Antibody variants against an SMI1/KNR4 family protein

A phenylalanine on a loop stood at the centre of this site, surrounded by side chains from both halves of an antibody Fv. It belonged to our target, an SMI1/KNR4 family protein from Bacteroidota. Every complex here was modelled, and every binding outcome was predicted from those models rather than measured.

The target sequence: MNMRAKNTRETITRASALPFAETYKPCDTDQLEKFIDRLITSGHGWSDEITDFLTISNGFFYNGIYVYSLGSDETPDFMDMITANLQWDIADRLPGCVMFGRSDEEVYVYNQPENKFQILDLTGWDEYYAFDTMNELLEFVISERI

The starting antibody: VH: QVQLQESGPGLVKPSETLSLTCTVSGFSDNPKAIHWVRQAPGKGLEWLGVISYAGETGYNTPFTSRLTISVDTSKNQFSLKLSSVTAADTAVYYCARWEQMLLLHWGQGTLVTVSS VL: EIVLTQSPDFQSVTPKEKVTITCRASQSVINLLHWYQQKPDQSPKLLIKHASTLQSGIPSRFSGSGSGTDFTLTINSLEAEDAATYYCQQSMYAPLTFGQGTKLEIK

Predicted structure:
Amino acid sequence: MNMRAKNTRETITRASALPFAETYKPCDTDQLEKFIDRLITSGHGWSDEITDFLTISNGFFYNGIYVYSLGSDETPDFMDMITANLQWDIADRLPGCVMFGRSDEEVYVYNQPENKFQILDLTGWDEYYAFDTMNELLEFVISERI
Amino acid sequence: QVQLQESGPGLVKPSETLSLTCTVSGFSDNPKAIHWVRQAPGKGLEWLGVISYAGETGYNTPFTSRLTISVDTSKNQFSLKLSSVTAADTAVYYCARWEQMLLLHWGQGTLVTVSS
Amino acid sequence: EIVLTQSPDFQSVTPKEKVTITCRASQSVINLLHWYQQKPDQSPKLLIKHASTLQSGIPSRFSGSGSGTDFTLTINSLEAEDAATYYCQQSMYAPLTFGQGTKLEIK
């Protein structure tokens, strides 16, 4: 396990101990590759950090925030990543980005052209914060809701 | 098939501590958080708090000074203690198991009456 | 804390009629809104999860709709055994909160 994947597993393990947290079965690697190809073909970006997360937990929920899943039989349909990126027209609105999570007022995206993870405003799509890693973004939003 | 069973004394004197146990069985996946909910006679449902299997707790604000929730993972038993009770604490007490982002499995409930 | 306001508080209904019960959340809970049925001396029974998903074993005359702040439970052809109190409940935010309840009686 590389250092990036180890850091992701530690973040998920710590978060899963929280009383409202929910984690899910890992996404199958072959199935995940198909979904990634579909997203890239549709004009989205992708980061191996998102892959690292989904191969440990296919989706995540905690107290008003969640990370989208791919092809899950455990999460509700509104937590599906492909559906969410289509619903919000992310390929046209934010070329080269993928929406990987949200809260009720914010969206979490990976911006491949700029190689950064962003928290954007849901209404105006303005950047509130940017992070070098997905783990930093997730620890930030989780810590605000402890 | 997950089963939850509350147990404890049905009668508690005012100013004493109400103490309940929830025993959980029949699950085949990782342990999930247990919540406590109560319902005063003829009234609605009131969430009290939660404990994760790792022992992390969250309490509803009115109860933070009086409520203690704990877990004994070796027995799959969850305990609730509510101190300094009054007649207002008379209720049916339920434990419920968190799953699929909701309270999916509920116990039968146990009535606790606070009376002199 | 999220306040859930149900409407109506009470309704007397004729069998076979359509019944709607609404639940309004004080802020968005997206789809983490659930409906429970409770009969006297029983624990709450889950009917609808995640706004619109019918729980296994629940008759198809029950349905849920809505997202965000406005949700509806519908009973399309009321049966006598549907006389009960109905609660909405949100699980998006701690503390978990319930609506005040809607009591249905048969005329």
């Amino acid at each position: 396990m590389n250092m990036r994947a180890k850091n992701t597993r530690e973040t998920i393990t710590r978060a899963s101990a929280l009383p409202f947290a929910e984690t899910y079965k890992p996404c199958d690697t072959d199935q995940l590759e198909k979904f990634i190809d579909r997203l890239i073909t549709s004009g989205h970006g992708w980061s191996d950090e998102i892959t690292d997360f989904l191969t440990i937990s296919n989706g995540f929920f905690y107290n008003g925030i969640y990370v989208y899943s791919l092809g899950s039989d455990e999460t509700p349909d509104f937590m599906d990543m492909i559906t969410a990126n289509l619903q919000w027209d992310i390929a046209d609105r934010l070329p080269g980005c993928v929406m990987f999570g949200r809260s009720d007022e914010e969206v979490y995206v990976y911006n491949q052209p700029e190689n950064k993870f962003q928290i954007l405003d849901l209404t105006g799509w303005d950047e509130y914060y940017a992070f070098d890693t997905m783990n930093e973004l997730l620890e930030f939003v989780i810590s605000e809701r402890i | 098939q997950v089963q939850l069973q509350e147990s404890g004394p049905g009668l508690v004197k005012p100013s004493e501590t109400l103490s309940l146990t929830c025993t959980v069985s029949g699950f085949s996946d990782n342990p999930k958080a247990i919540h406590w909910v109560r319902q005063a006679p003829g009234k609605g449902l009131e969430w009290l708090g939660v404990i994760s299997y790792a022992g992390e707790t969250g309490y509803n604000t009115p109860f933070t000074s009086r409520l203690t929730i704990s877990v004994d993972t070796s027995k799959n038993q969850f305990s609730l203690k509510l101190s300094s009770v009054t007649a207002a604490d008379t209720a049916v007490y339920y434990c419920a198991r968190w799953e699929q982002m909701l309270l999916l499995h509920w116990g039968q409930g146990t009535l606790v009456t606070v009376s002199s | 804390e999220i306040v859930l306001t149900q409407s109506p508080d009470f309704q007397s209904v004729t069998p076979k009629e359509k019944v709607t019960i609404t639940c309004r959340a004080s802020q968005s809970v997206i789809n983490l809104l659930h409906w429970y049925q409770q009969k006297p001396d029983q624990s709450p029974k889950l009917l609808i999860k995640h706004a619109s998903t019918l729980q296994s074993g629940i008759p198809s005359r029950f349905s849920g709709s809505g997202s965000g702040t406005d949700f509806t439970l519908t009973i399309n052809s009321l049966e006598a055994e549907d006389a009960a109190t109905y609660y909405c409940q949100q699980s998006m935010y701690a503390p978990l909160t319930f609506g005040q309840g809607t009591k249905l009686e048969i005329k």

Antibody residues carry HC or LC, for heavy or light chain, and are numbered sequentially along each chain. Unprefixed residues are the target's.

That phenylalanine, F20, lay among HC H35, HC W47, HC V50, HC W98, LC A94 and LC L96. Nearby, CDR-H3 hydrogen-bonded to E22, while the light chain reached F61, G64, F78 and D104. Each step began from the incumbent, the best design so far, and was compared with it.

Step 1. LC S28D, in CDR-L1, left predicted affinity about the same. The serine had only grazed D104; the aspartate rested against it, and LC I30 gained contact with R102. The extra contact brought no evident benefit, so the starting design stayed.

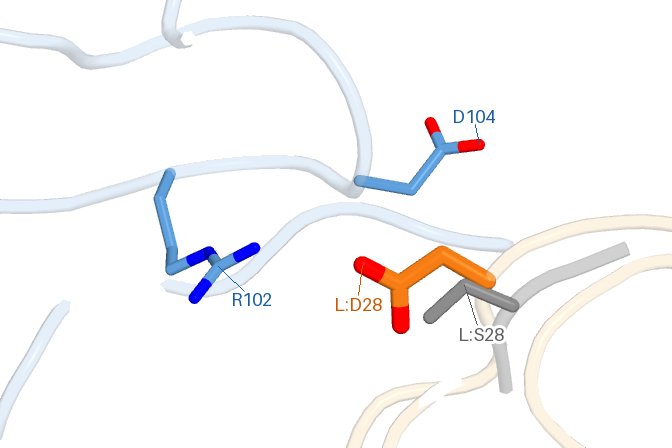
LC S28D beside R102 and D104, with the old side chain gray, the new one orange and target residues blue. Only one of the repeated predictions is pictured each time, with dashes for its possible hydrogen bonds; the text follows the consensus of the predictions, so the two can differ.

Step 2. With HC V50F, in CDR-H2, predicted affinity was far lower. Valine had fitted against P19 and F20. The mutant could not be placed reliably on the target, so we can only infer that a ring was too bulky for this crowded spot.

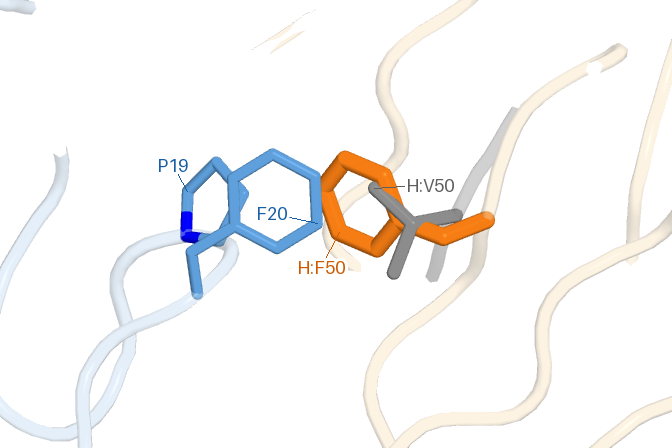
HC V50F with target residues P19 and F20.

Step 3. LC S28R and LC I30L in CDR-L1, together with LC S91E in CDR-L3, lowered predicted affinity. All three positions had been marginal contacts. Leucine now leaned on Y66, R102 and D104, but arginine brought its positive charge near R102, and glutamate still only skimmed F61. Meanwhile E22 lost its hydrogen bond to HC W98 and gained a salt bridge to HC K32. Repulsion may have contributed, although no mutation was tested alone.

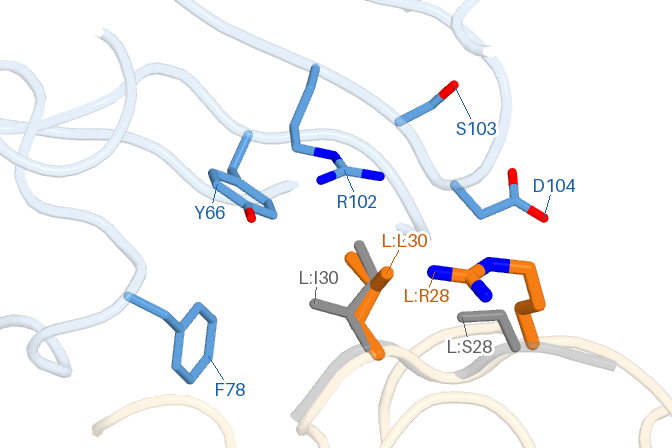
LC I30L and LC S28R near Y66, R102 and D104.

Step 4. Combining HC T57Y in CDR-H2 with LC I30H and LC S91I gave much lower predicted affinity. The original residues had only brushed the target, at P19, around R102 and at F61 respectively. With no trustworthy model of the new complex, the cause remained open.

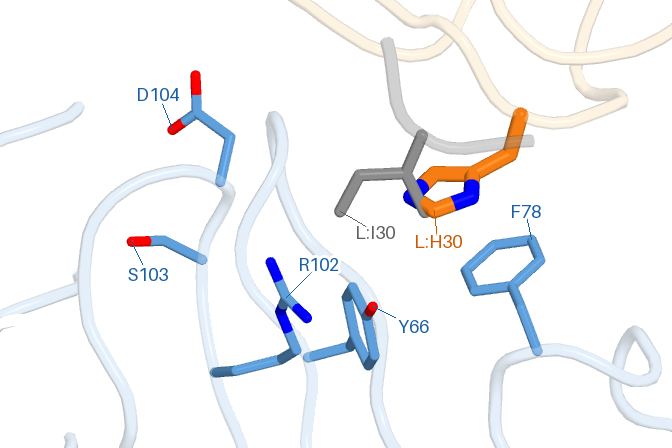
LC I30H with Y66, F78, R102, S103 and D104.

Step 5. Predicted affinity was lower for HC S52Y, in CDR-H2. Serine had touched P19 and hydrogen-bonded to the A17 backbone. Tyrosine lay against P19 and F20 and bonded to the F20 backbone instead, while HC V50, HC A54 and HC W98 lost contact with P19, A17 and F61 respectively. Making room for the ring probably shifted the surrounding fit.

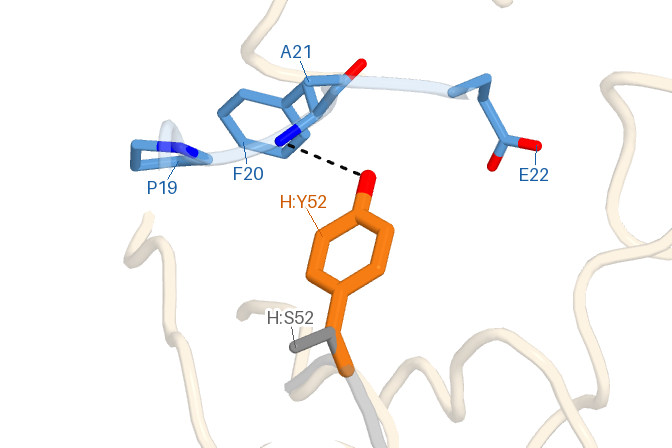
HC S52Y near P19, F20, A21 and E22, with the old binder superimposed on the new pose.

Step 6. LC M92N, in CDR-L3, made predicted affinity far higher, and this variant became the incumbent. Methionine had rested on G64 and shared a backbone-to-backbone hydrogen bond with it. Asparagine kept that bond and added one to Y66, while LC I30 settled against F78 and R102. A short amide, able to pair with a tyrosine hydroxyl, apparently suited this spot better than a hydrophobic chain.

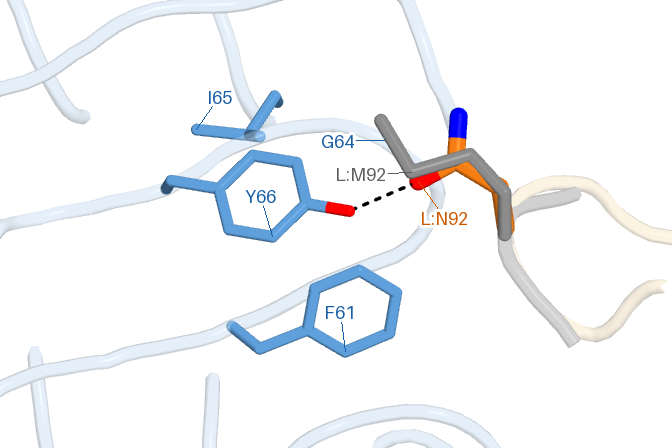
LC M92N among F61, G64, I65 and Y66.

Step 7. LC L96E, also in CDR-L3, had lower predicted affinity than the new incumbent. Both side chains contacted F20, so the likely difference was chemical: a carboxylate is costly to remove from water, and a phenyl ring offers little in return.

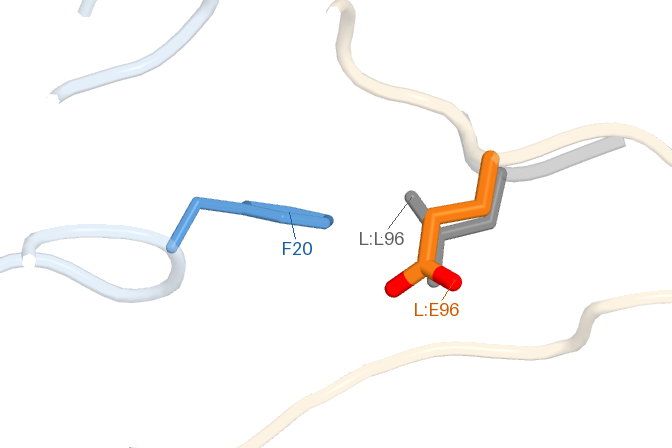
LC L96E next to F20.

Step 8. For LC L32I, in CDR-L1, predicted affinity came out lower. Leucine had spanned the aromatic patch of F61, Y66 and F78. Isoleucine missed F61, and LC Y93 came away from G64. Branching closer to the backbone may have spoiled the reach across the patch.

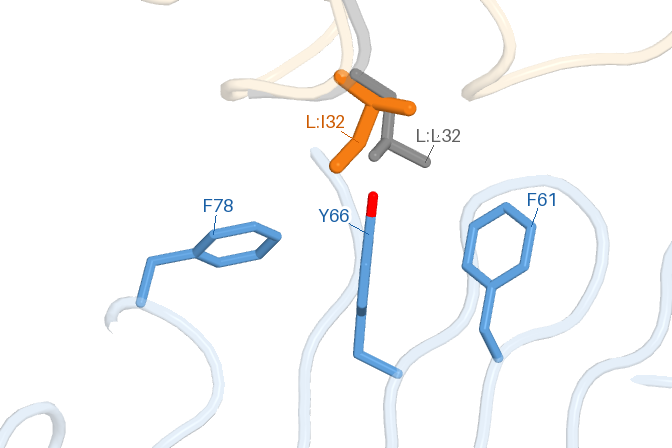
LC L32I with F61, Y66 and F78.

Step 9. LC N92F sent predicted affinity far lower. Phenylalanine preserved the backbone bond to G64 and spread over F61, G64, Y66, S103 and D104, but the hydrogen bond to Y66 disappeared, as did the contact of LC I30 with D104. Broader packing seemed a poor substitute for a well-placed polar group.

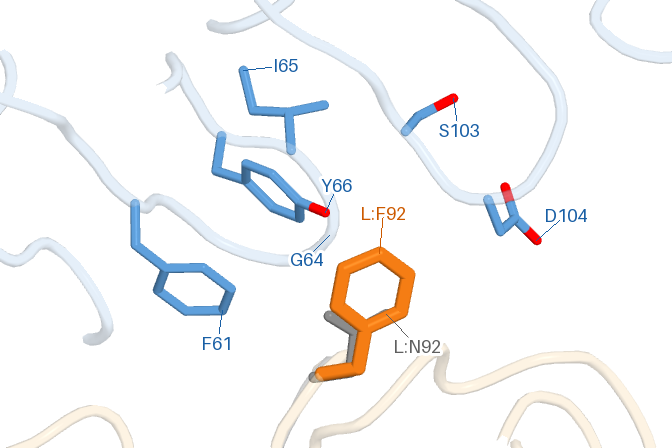
LC N92F amid F61, G64, Y66, S103 and D104.

Step 10. The mutation LC N92G lowered predicted affinity. Glycine retained the backbone bond to G64 but had no side chain to offer Y66. Since crowding was hardly possible, this suggested that the amide itself mattered, though added loop flexibility could also have played a part.

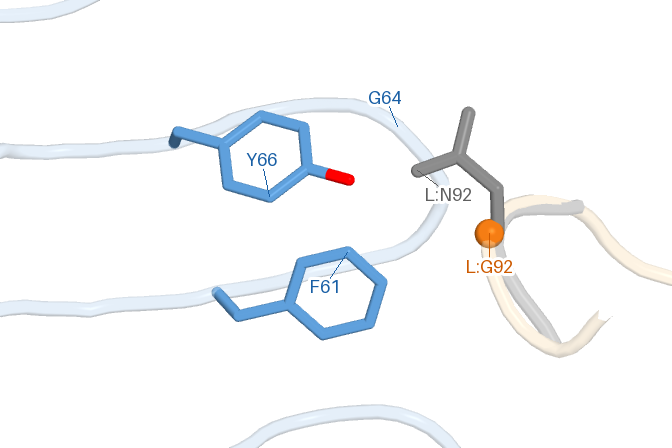
LC N92G beside F61, G64 and Y66.

Step 11. With LC N92W, predicted affinity fell below the incumbent's. Tryptophan covered the same residues as phenylalanine, plus I65, and likewise lacked the Y66 hydrogen bond. LC I30 also lost Y66, F78 and R102, perhaps displaced by the indole. The contacts did not explain why the larger ring cost less than phenylalanine.

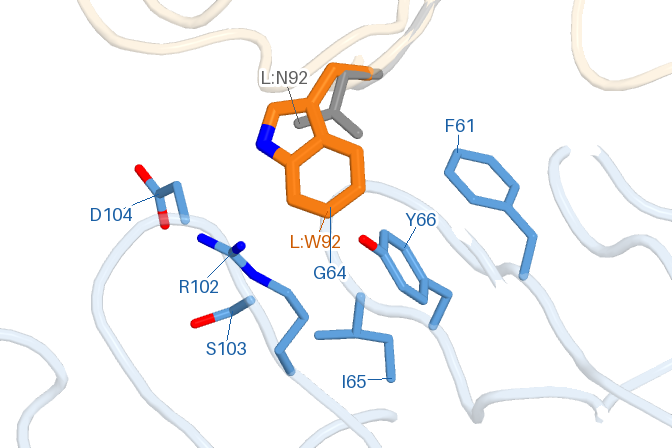
LC N92W with F61, G64, I65, Y66, R102 and D104.

Step 12. LC S91D yielded much lower predicted affinity. Serine had scarcely reached F61; aspartate pressed against F20, which lost its contact with HC V50. As with LC L96E, a negative charge beside that hydrophobic ring was a plausible cause.

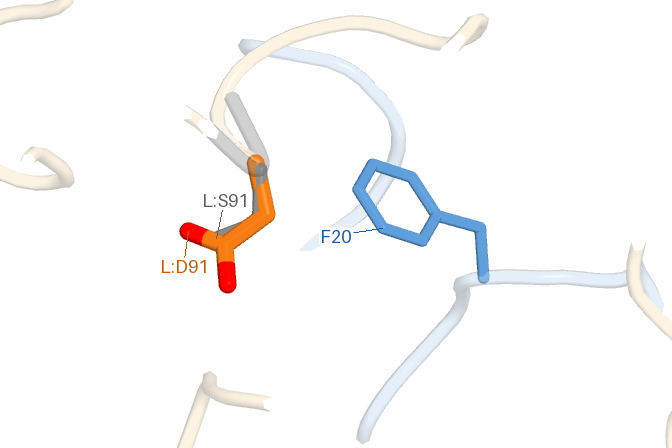
LC S91D next to F20.

Step 13. Together, LC N31G, LC L32M and LC Y93K gave higher predicted affinity, and all were carried forward. In CDR-L1, glycine largely gave up asparagine's contact with F78, while methionine kept leucine's span across F61, Y66 and F78. In CDR-L3, lysine replaced tyrosine's packing and hydrogen bond at D104 with a salt bridge, although it approached the positive R145. HC M101 lost its backbone bond to E22. The new charge pair may have outweighed these costs, but no single mutation could be credited.

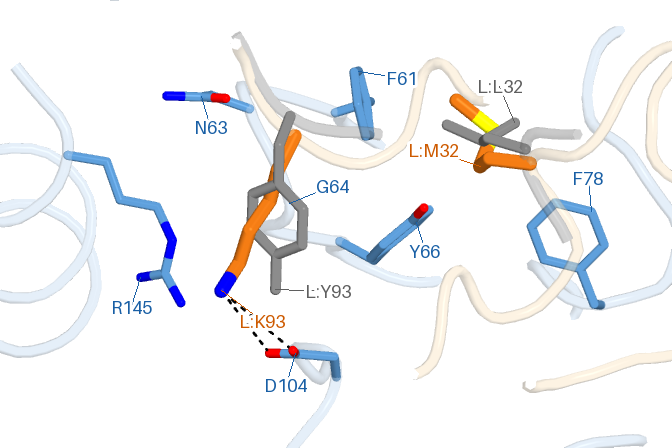
LC Y93K and LC L32M with F61, Y66, F78, D104 and R145.

Step 14. HC M101A, in CDR-H3, raised predicted affinity and joined the incumbent. Methionine had touched E22, F61, P76 and M79. Alanine kept only E22 and F61 but restored the backbone hydrogen bond to E22, and HC W98 switched its hydrogen bond from E22 to the A21 backbone. The smaller side chain probably let the loop seat more comfortably.

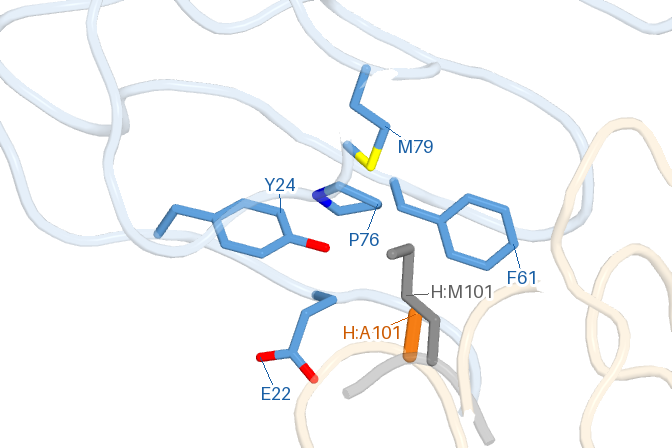
HC M101A near E22, Y24, F61, P76 and M79.

Step 15. Predicted affinity was lower with LC N92I. Isoleucine held the backbone bond to G64 and lay against F61 and G64, but it could not hydrogen-bond to Y66, and LC M32 lost contact with that ring too. The missing amide again seemed the likeliest explanation.

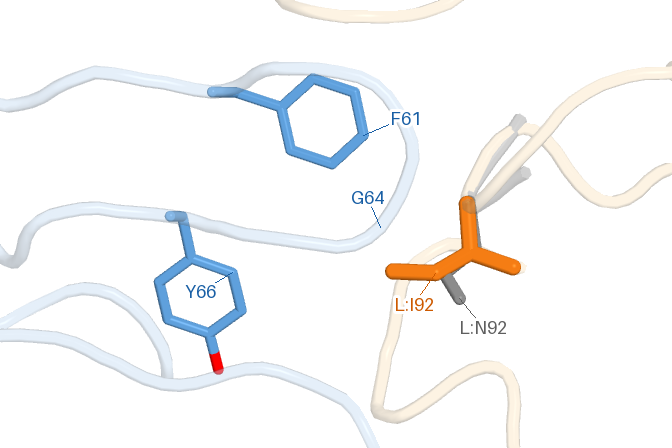
LC N92I beside F61, G64 and Y66.

The best design overall came from step 14. It carried HC M101A, LC N31G, LC L32M, LC M92N and LC Y93K, and its predicted affinity was far higher than the starting antibody's.

Its sequence: VH: QVQLQESGPGLVKPSETLSLTCTVSGFSDNPKAIHWVRQAPGKGLEWLGVISYAGETGYNTPFTSRLTISVDTSKNQFSLKLSSVTAADTAVYYCARWEQALLLHWGQGTLVTVSS VL: EIVLTQSPDFQSVTPKEKVTITCRASQSVIGMLHWYQQKPDQSPKLLIKHASTLQSGIPSRFSGSGSGTDFTLTINSLEAEDAATYYCQQSNKAPLTFGQGTKLEIK

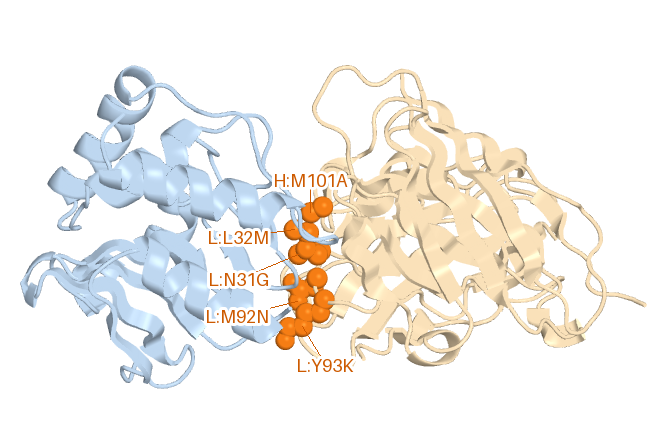
The whole final complex, with the target pale blue, the binder pale orange and side chains that differ from the start as orange spheres.

So what did this target want from a binder? The predictions favored a snug, uncharged pocket for F20, lined by HC H35, HC W47, HC V50, HC W98, LC A94 and LC L96. Beside it they preferred small residues: HC S52 bonding to the A17 backbone, and HC A101 offering its own backbone to E22. The clearest preference was for LC N92, which hydrogen-bonded to both G64 and Y66. Leucine or methionine at LC 32 spanned the aromatic patch, and LC K93 paired with D104, though the methionine and lysine were tested only in combination. The predictions argued against aromatic bulk at HC 50 or HC 52, acids at LC 91 or LC 96, isoleucine at LC 32, and trading the amide at LC 92 for glycine or more hydrophobic contact.